Antibody Fv variants against a bacterial DUF2283 domain-containing protein

Target sequence: MKIEYDKEADALYIQLREAYVSDNIDIEEGITVDLDEKRHIVGIEVLDASKKLSLKDLVNITIENLPIEKVETSTV

Starting Fv: VH: QVQLQESGAGLVKPSETLSLTCGVAGGSIGPKYWSWIRQPPGKGLEWIGEILHTGKTNYNPSLKSRVTISVDTSKSQFSLKLSSVTAADTAVYYCARNKGTVFTPGYFDYWGQGTLVTVSS VL: DIQMTQSPSILSASVGDRVTITCRASQSISRDLAWYQQKPGKAPTLVIYDASKLQSGVPSRFSGTESGTEFTLTISSLQPDDFATYYCQQYHDLPLTFGQGTKLEIK

Structure prediction before any mutation:
Amino acid sequence: MKIEYDKEADALYIQLREAYVSDNIDIEEGITVDLDEKRHIVGIEVLDASKKLSLKDLVNITIENLPIEKVETSTV
Amino acid sequence: QVQLQESGAGLVKPSETLSLTCGVAGGSIGPKYWSWIRQPPGKGLEWIGEILHTGKTNYNPSLKSRVTISVDTSKSQFSLKLSSVTAADTAVYYCARNKGTVFTPGYFDYWGQGTLVTVSS
Amino acid sequence: DIQMTQSPSILSASVGDRVTITCRASQSISRDLAWYQQKPGKAPTLVIYDASKLQSGVPSRFSGTESGTEFTLTISSLQPDDFATYYCQQYHDLPLTFGQGTKLEIK
Repeated sequence: MKIEYDKEADALYIQLREAYVSDNIDIEEGITVDLDEKRHIVGIEVLDASKKLSLKDLVNITIENLPIEKVETSTV
Repeated sequence: QVQLQESGAGLVKPSETLSLTCGVAGGSIGPKYWSWIRQPPGKGLEWIGEILHTGKTNYNPSLKSRVTISVDTSKSQFSLKLSSVTAADTAVYYCARNKGTVFTPGYFDYWGQGTLVTVSS
Repeated sequence: DIQMTQSPSILSASVGDRVTITCRASQSISRDLAWYQQKPGKAPTLVIYDASKLQSGVPSRFSGTESGTEFTLTISSLQPDDFATYYCQQYHDLPLTFGQGTKLEIK
């Protein structure tokens, strides 16, 4: 999973998996879901991201109840 | 139903600056890229550049040194300035909305009617 | 820059004909290709996106296909309203670029 922020556009991209994006759906103004050919989600685009969430909170990501016994829960 | 309309002077003298405004009606200038595209008479289409509501721009490298695109979200308008024009800049100028996203370029789903700008002394 | 090369430049055909217009990209563009129809004195209108998907309101006689870097617009049975100039456009990379156009005119 990759999280990317574009400062000039104030846009956040949450890439859930690596796949070719063939379509997109606007869920609400400034929130877009990217889809592959089979309409499965590839990623989420959040525009005006600093107005919708605290970018500071992205530094502290908590992953609870992972079903993996020896996982280091650090993110980039 | 988004509607786009170009406005500005139809005649510009060589070496001066071409200036156009696109009004956006039936919606906000929201989080989409907004483009200028031109078509010389009897010829094909050329993408000039685009702007996001935040002011982020992308320009065609062939025109980048002469192009400025700006946005005024409070007026639901975006504009084109093309400096140092010559007869080669005579074209119909269209404004258009790009269906793509910040991270994926796209195609144009809404076009203005176009306005002819003639560069002539 | 990605160059888009259309052929033919001019296509003469009759009502009822099946016609094809070809657009070739100078490099791989996946399916990031659109087709536009433009009538004299009017803005272009979208016909096909994602290489093969019909825009809402476009008649089913229009279709698009791809093979590698070659893209084809097909009109299965020409109608009088279809005589126009057609442009392809890639949206894989900036700058956005168009083919030079194909004028479809009455024979």

All structures and binding outcomes here were predicted, not measured, and experiments might disagree.

Round 1 made two changes, heavy K32R and light D32L (numbering runs sequentially along each chain). Heavy K32 had formed a salt bridge with target D26, and light D32 a hydrogen bond to target Y20. The binder bearing both was predicted to engage the target about as tightly as the starting design, which remained the current lead. Arginine kept the salt bridge, as suits a swap of like charges, while leucine gave up the hydrogen bond and only grazed target Y20 and V21.

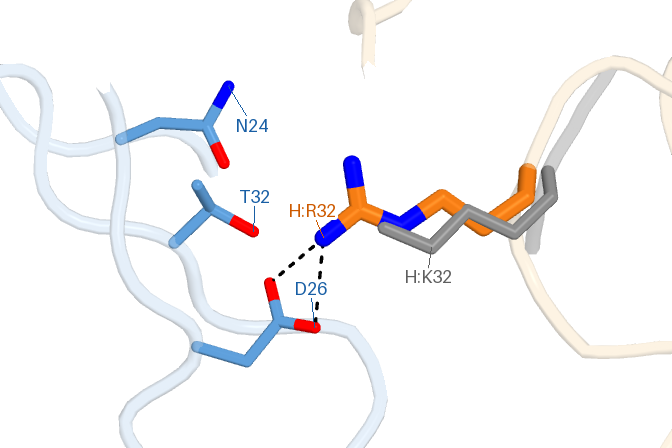
Heavy K32R near target N24, D26 and T32, with the old side chain gray, the new one orange and target residues blue. The close-ups each come from a single predicted structure, whose polar contacts are dashed; only those that persist from model to model count as bonds in the text.

Round 2 paired heavy T54F with heavy K99N. The threonine, in CDR-H2, had hydrogen-bonded to the backbone of target E8 and rested against target A9. The lysine, in CDR-H3, had hydrogen-bonded to target N24. With these changes, the modelled binder appeared to bind less tightly than the current lead. It could not be placed reliably, so the loss of those hydrogen bonds was only a possible explanation.

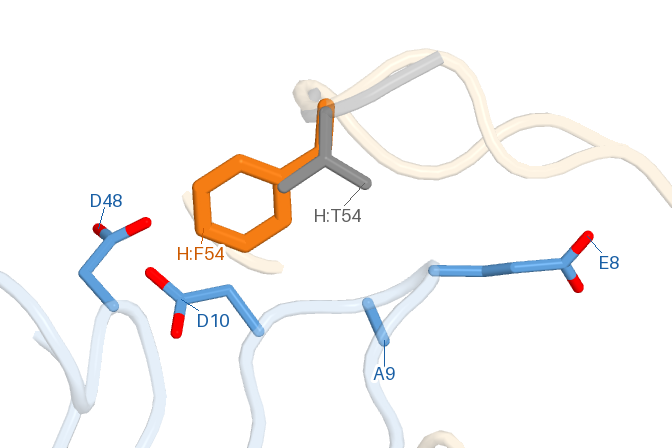
Heavy T54F laid onto the earlier design's pose, near target E8, A9, D10 and D48.

Round 3 tried heavy T54L and heavy K56R. Both old residues had contacted target E8 and A9, and the lysine had also formed a salt bridge with target D6. The predictions ranked this variant below the current lead as a binder. No dependable pose emerged. Leucine, like phenylalanine, lacks threonine's hydroxyl, which may have mattered, but neither replacement was tested alone.

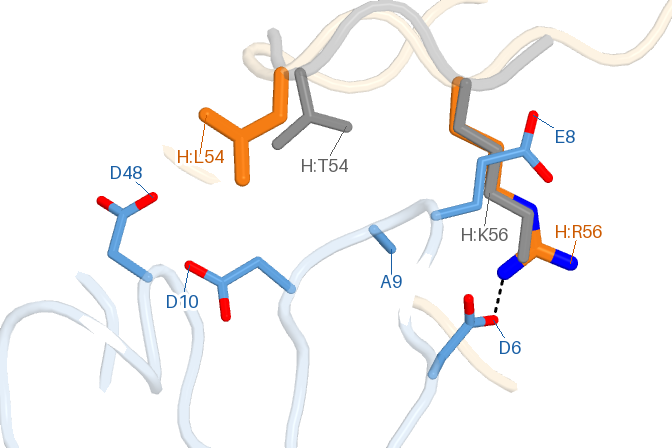
Heavy K56R and T54L near target D6, E8, A9, D10 and D48.

Round 4 combined heavy V102A and light R31K. The valine had lain against target A9, A11 and L47, while the arginine had contacted target Y20 and formed a salt bridge with target E37. Judged against the current lead, the variant's computed hold was neither firmer nor looser, and it was not kept. Alanine retained only target L47, and lysine scarcely reached target E37. Light H92 picked up target Y20, perhaps offsetting some of the loss.

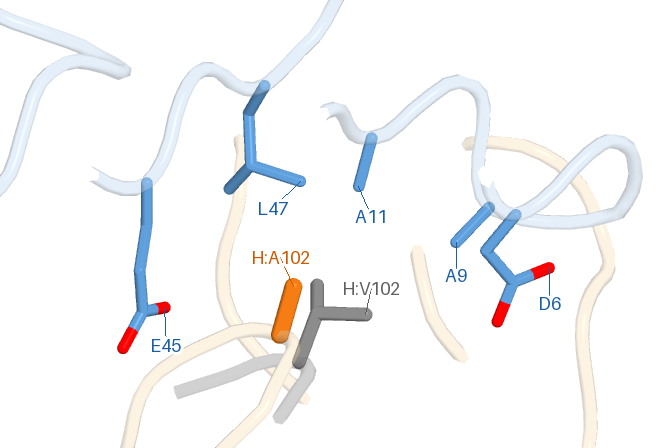
Heavy V102A near target D6, A9, A11, E45 and L47.

Round 5 made the single change heavy F103D. This CDR-H3 ring had covered target D6, A11, L12, Y13 and E45, all on strands. Under the change, predicted binding was worse than for the current lead. The new pose was uncertain, but aspartate probably removed a broad packing surface and brought a negative charge near the target's acidic side chains.

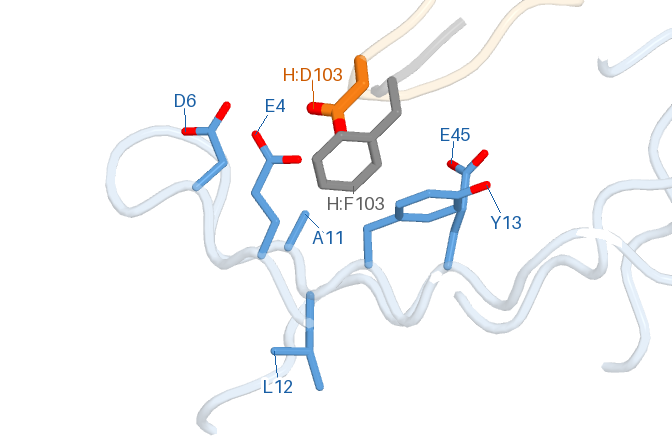
Heavy F103D laid onto the earlier design's pose, near target D6, A11, Y13 and E45.

Round 6 introduced heavy V102D and heavy F103Y. The old side chains had shared target A11, with the valine also reaching the nonpolar target A9 and L47. With both changes in place, predicted binding fell below that of the current lead. No trustworthy pose was obtained. Burying a charge in place of valine could have been costly, although the added tyrosine hydroxyl could not be ruled out.

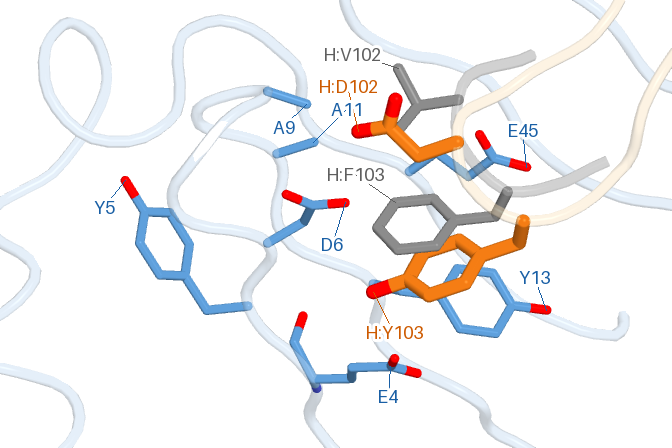
Heavy F103Y and V102D laid onto the earlier design's pose, near target D6, A9, A11, Y13 and E45.

Round 7 tested heavy T104R with light K53L. The threonine had only brushed target E45, and the lysine had been similarly marginal at target S22 and D23. This binder was predicted to engage the target more tightly than the current lead, and it took over that role. Heavy R104 formed a salt bridge with target D34, hydrogen-bonded to target Y13 and lay against target V21. Heavy K99 also gained a salt bridge with target D23, while light L53 hardly met target S22. The contacts pointed to arginine's reach and charge as the likelier cause, though the changes were not separated.

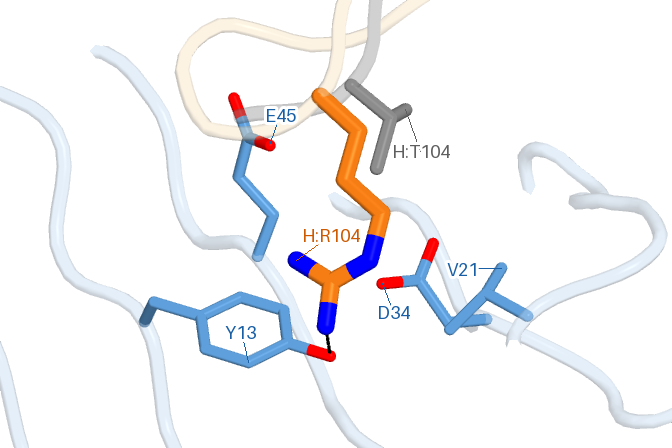
Heavy T104R near target Y13, V21, D34 and E45.

Round 8 made the change heavy P31S in CDR-H1, where proline had sat against target E29, G30 and L47. With serine, the modelled binder appeared to bind far more tightly, and it became the current lead. Serine itself made little contact. Heavy S28 gained packing against target E29, while some CDR-H3 contacts were lost, so the contacts alone did not explain so large a gain. Removing proline's backbone constraint may have let the loop settle more favorably.

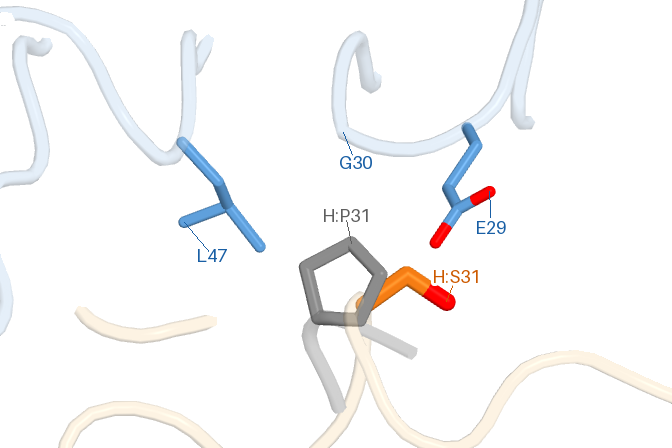
Heavy P31S near target E29, G30 and L47.

Round 9 tested heavy K99N alone. In the current lead, the lysine had a salt bridge with target D23 and both side-chain and backbone hydrogen bonds with target N24. The variant was predicted to rank below that lead as a binder. Asparagine kept only a hydrogen bond from its backbone to target N24, and heavy R104 lost its bond to target Y13. A shorter, neutral side chain apparently could not replace lysine beside this acidic strand.

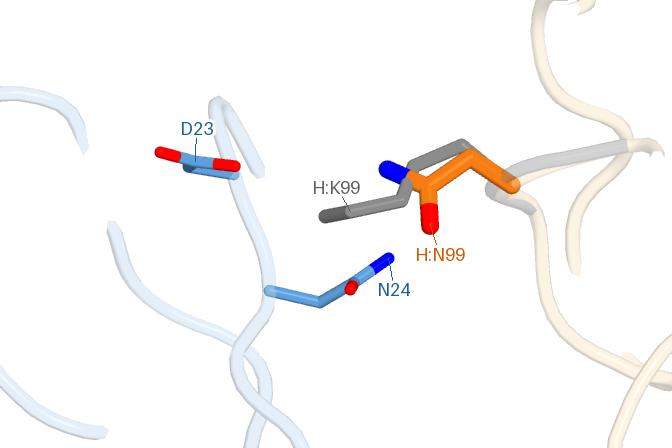
Heavy K99N near target D23 and N24.

Round 10 combined heavy L52W and light S30Y. The leucine had touched target A9, and the serine target Y20. Compared with the current lead, the variant's predicted hold was far looser. Tryptophan added a hydrogen bond to the backbone of target A9 and reached target L47, and tyrosine stayed against target Y20. Elsewhere, however, heavy S28 let go of target E29, and heavy K32 lost its salt bridge with target D26. The extra bulk may have displaced CDR-H1, at a cost greater than the local gains.

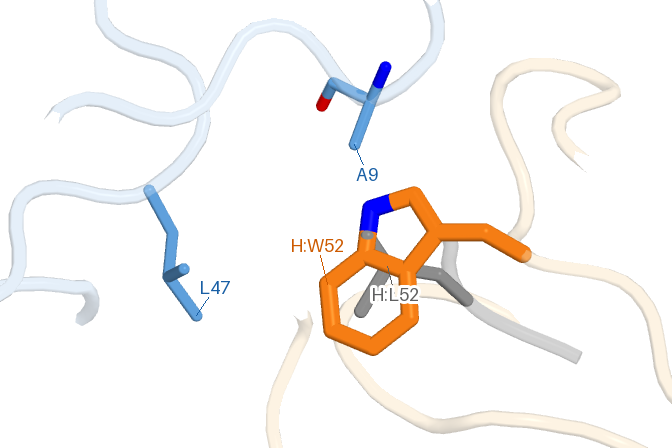
Heavy L52W near target A9 and L47.

Round 11 made the change light L53N, where leucine had only skimmed target S22. Computed binding was essentially unaffected, and the current lead stood. Asparagine was just as peripheral, which supported the inference that heavy R104 had supplied the gain in round 7.

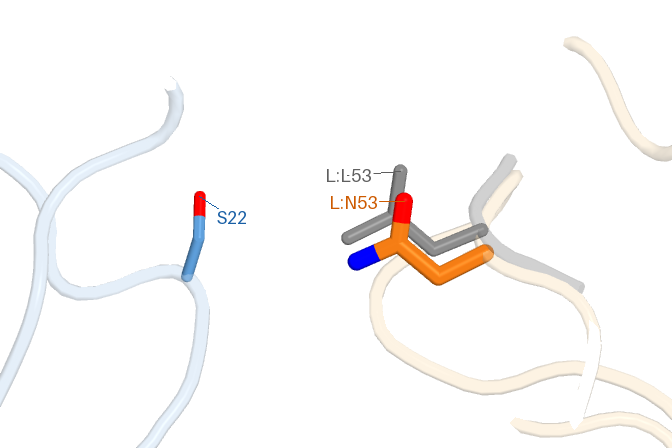
Light L53N near target S22.

Round 12 paired heavy T57S with light Y49R. The threonine had made glancing contact with target E8, and the tyrosine, a framework residue, had rested on target D23. With the pair in place, predicted binding dropped relative to the current lead. Serine had no lasting contact, and arginine hydrogen-bonded to the backbone of target S22 without pairing with target D23. Packing was also lost at heavy T54, heavy T101 and light S30. Losing the ring may have hurt, but the serine could have contributed.

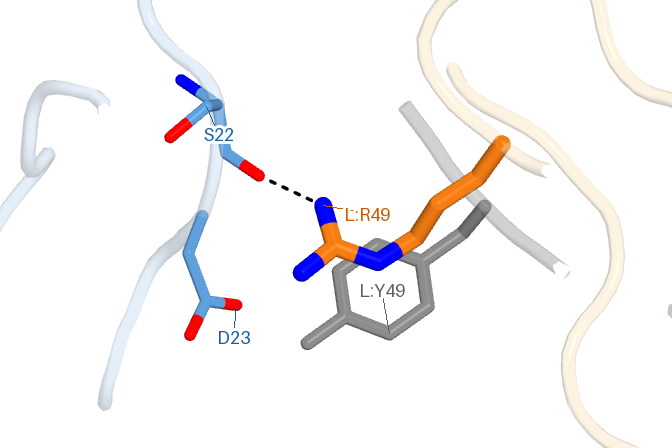
Light Y49R near target S22 and D23.

Round 13 tried heavy S28T and heavy V102I. The serine had hydrogen-bonded to and packed against target E29. The valine had fitted among target D6, A9, A11 and E45, with a backbone hydrogen bond to the last. The binder bearing both changes was predicted to engage the target far less tightly than the current lead. Those hydrogen bonds survived, but threonine lost the packing, and isoleucine packed only against target A11 and L47. Heavy F103 also lost its backbone bond to target E45. One or both sites probably had little room for an extra carbon.

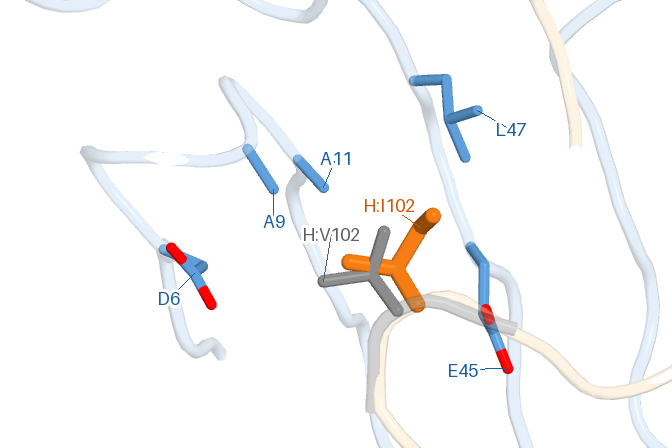
Heavy V102I near target D6, A9, A11, E45 and L47.

Round 14 combined heavy K32R and heavy K56S. These lysines had formed salt bridges with target D26 and D6, respectively. The modelled binder appeared to bind about as tightly as the current lead, which was retained. Arginine kept its bridge and added a hydrogen bond to target N24. Serine touched only target A9, and neighboring heavy T54 lost its contacts with target E8 and A9. A gain at one site may have cancelled a loss at the other.

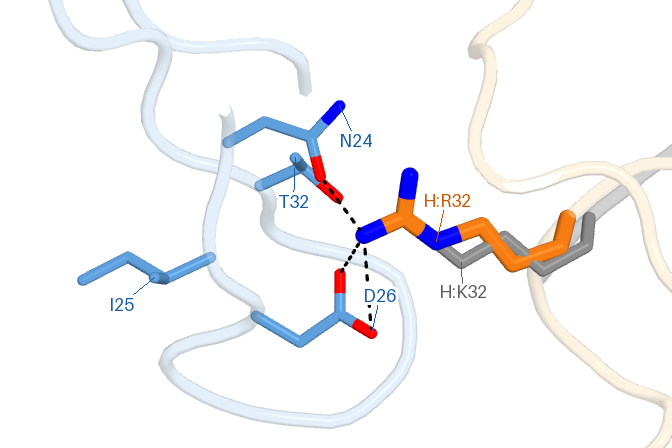
Heavy K32R near target N24, I25, D26 and T32.

Round 15 introduced heavy S28Y and heavy F103W. The serine had bonded to target E29, and the phenylalanine had spanned target E4, Y5, D6, A11, Y13 and E45. The predictions ranked the variant alongside the current lead, and it was not adopted. Tyrosine leaned on target E29 without the hydrogen bond. Tryptophan covered the same patch as phenylalanine plus target L12, and hydrogen-bonded to target E4. That surface seemed to accept a larger ring, though the pair brought no net benefit.

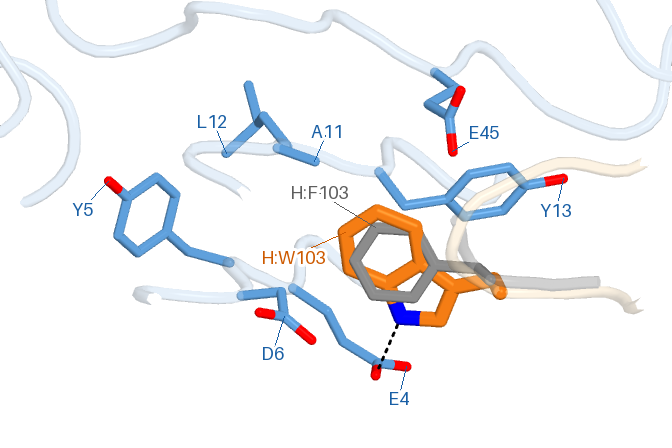
Heavy F103W near target E4, Y5, D6, A11, L12, Y13 and E45.

Round 16 paired heavy G30N with heavy K32R. The glycine had been barely within reach of target E29, L47 and D48, and the lysine had bridged to target D26. With both in place, predicted binding rose, and the variant became the current lead. Asparagine hydrogen-bonded to target E29, while arginine held target D26 and bonded to target N24. These added polar contacts plausibly explained the gain. Heavy K32R had appeared only alongside other changes, so its share remained unresolved.

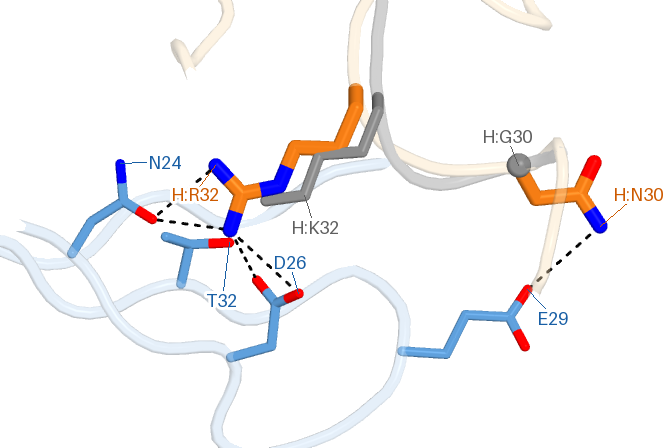
Heavy K32R and G30N near target N24, D26, E29 and T32.

The round 16 design was the best overall and was predicted to bind far better than the start. It carried heavy G30N, P31S, K32R and T104R, together with light K53L.

Final Fv: VH: QVQLQESGAGLVKPSETLSLTCGVAGGSINSRYWSWIRQPPGKGLEWIGEILHTGKTNYNPSLKSRVTISVDTSKSQFSLKLSSVTAADTAVYYCARNKGTVFRPGYFDYWGQGTLVTVSS VL: DIQMTQSPSILSASVGDRVTITCRASQSISRDLAWYQQKPGKAPTLVIYDASLLQSGVPSRFSGTESGTEFTLTISSLQPDDFATYYCQQYHDLPLTFGQGTKLEIK

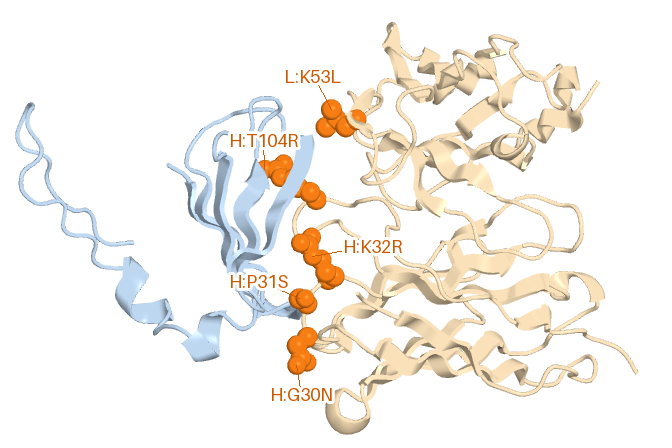
The whole final complex, with the target pale blue, the binder pale orange and side chains that differ from the start as orange spheres.

Overall, the predictions favored a closely fitted CDR-H3 center surrounded by positive and polar side chains facing the target's acidic surface. At the center, they favored valine at heavy 102 and an aromatic ring at heavy 103, phenylalanine or possibly tryptophan, over the patch around target A11, Y13 and E45. Around it, they favored long, positive side chains: heavy K99 for target D23, heavy R104 for target D34, and arginine or lysine at heavy 32 for target D26. CDR-H1 did best with serine in place of proline at heavy 31 and small hydrogen-bonding residues at heavy 28 and 30 facing target E29. The best design also kept heavy L52, T54 and K56 around target A9, light S30, R31 and D32 around target Y20, and light Y49 against target D23. Light 53 seemed to matter little.

The predictions argued against aspartate at heavy 103 and asparagine at heavy 99. On the less certain evidence of paired changes, they also disfavored an acid at heavy 102, large nonpolar residues at heavy 54, arginine at light 49, and extra bulk at heavy 52 or 102, where a larger side chain may cost contacts elsewhere in the interface.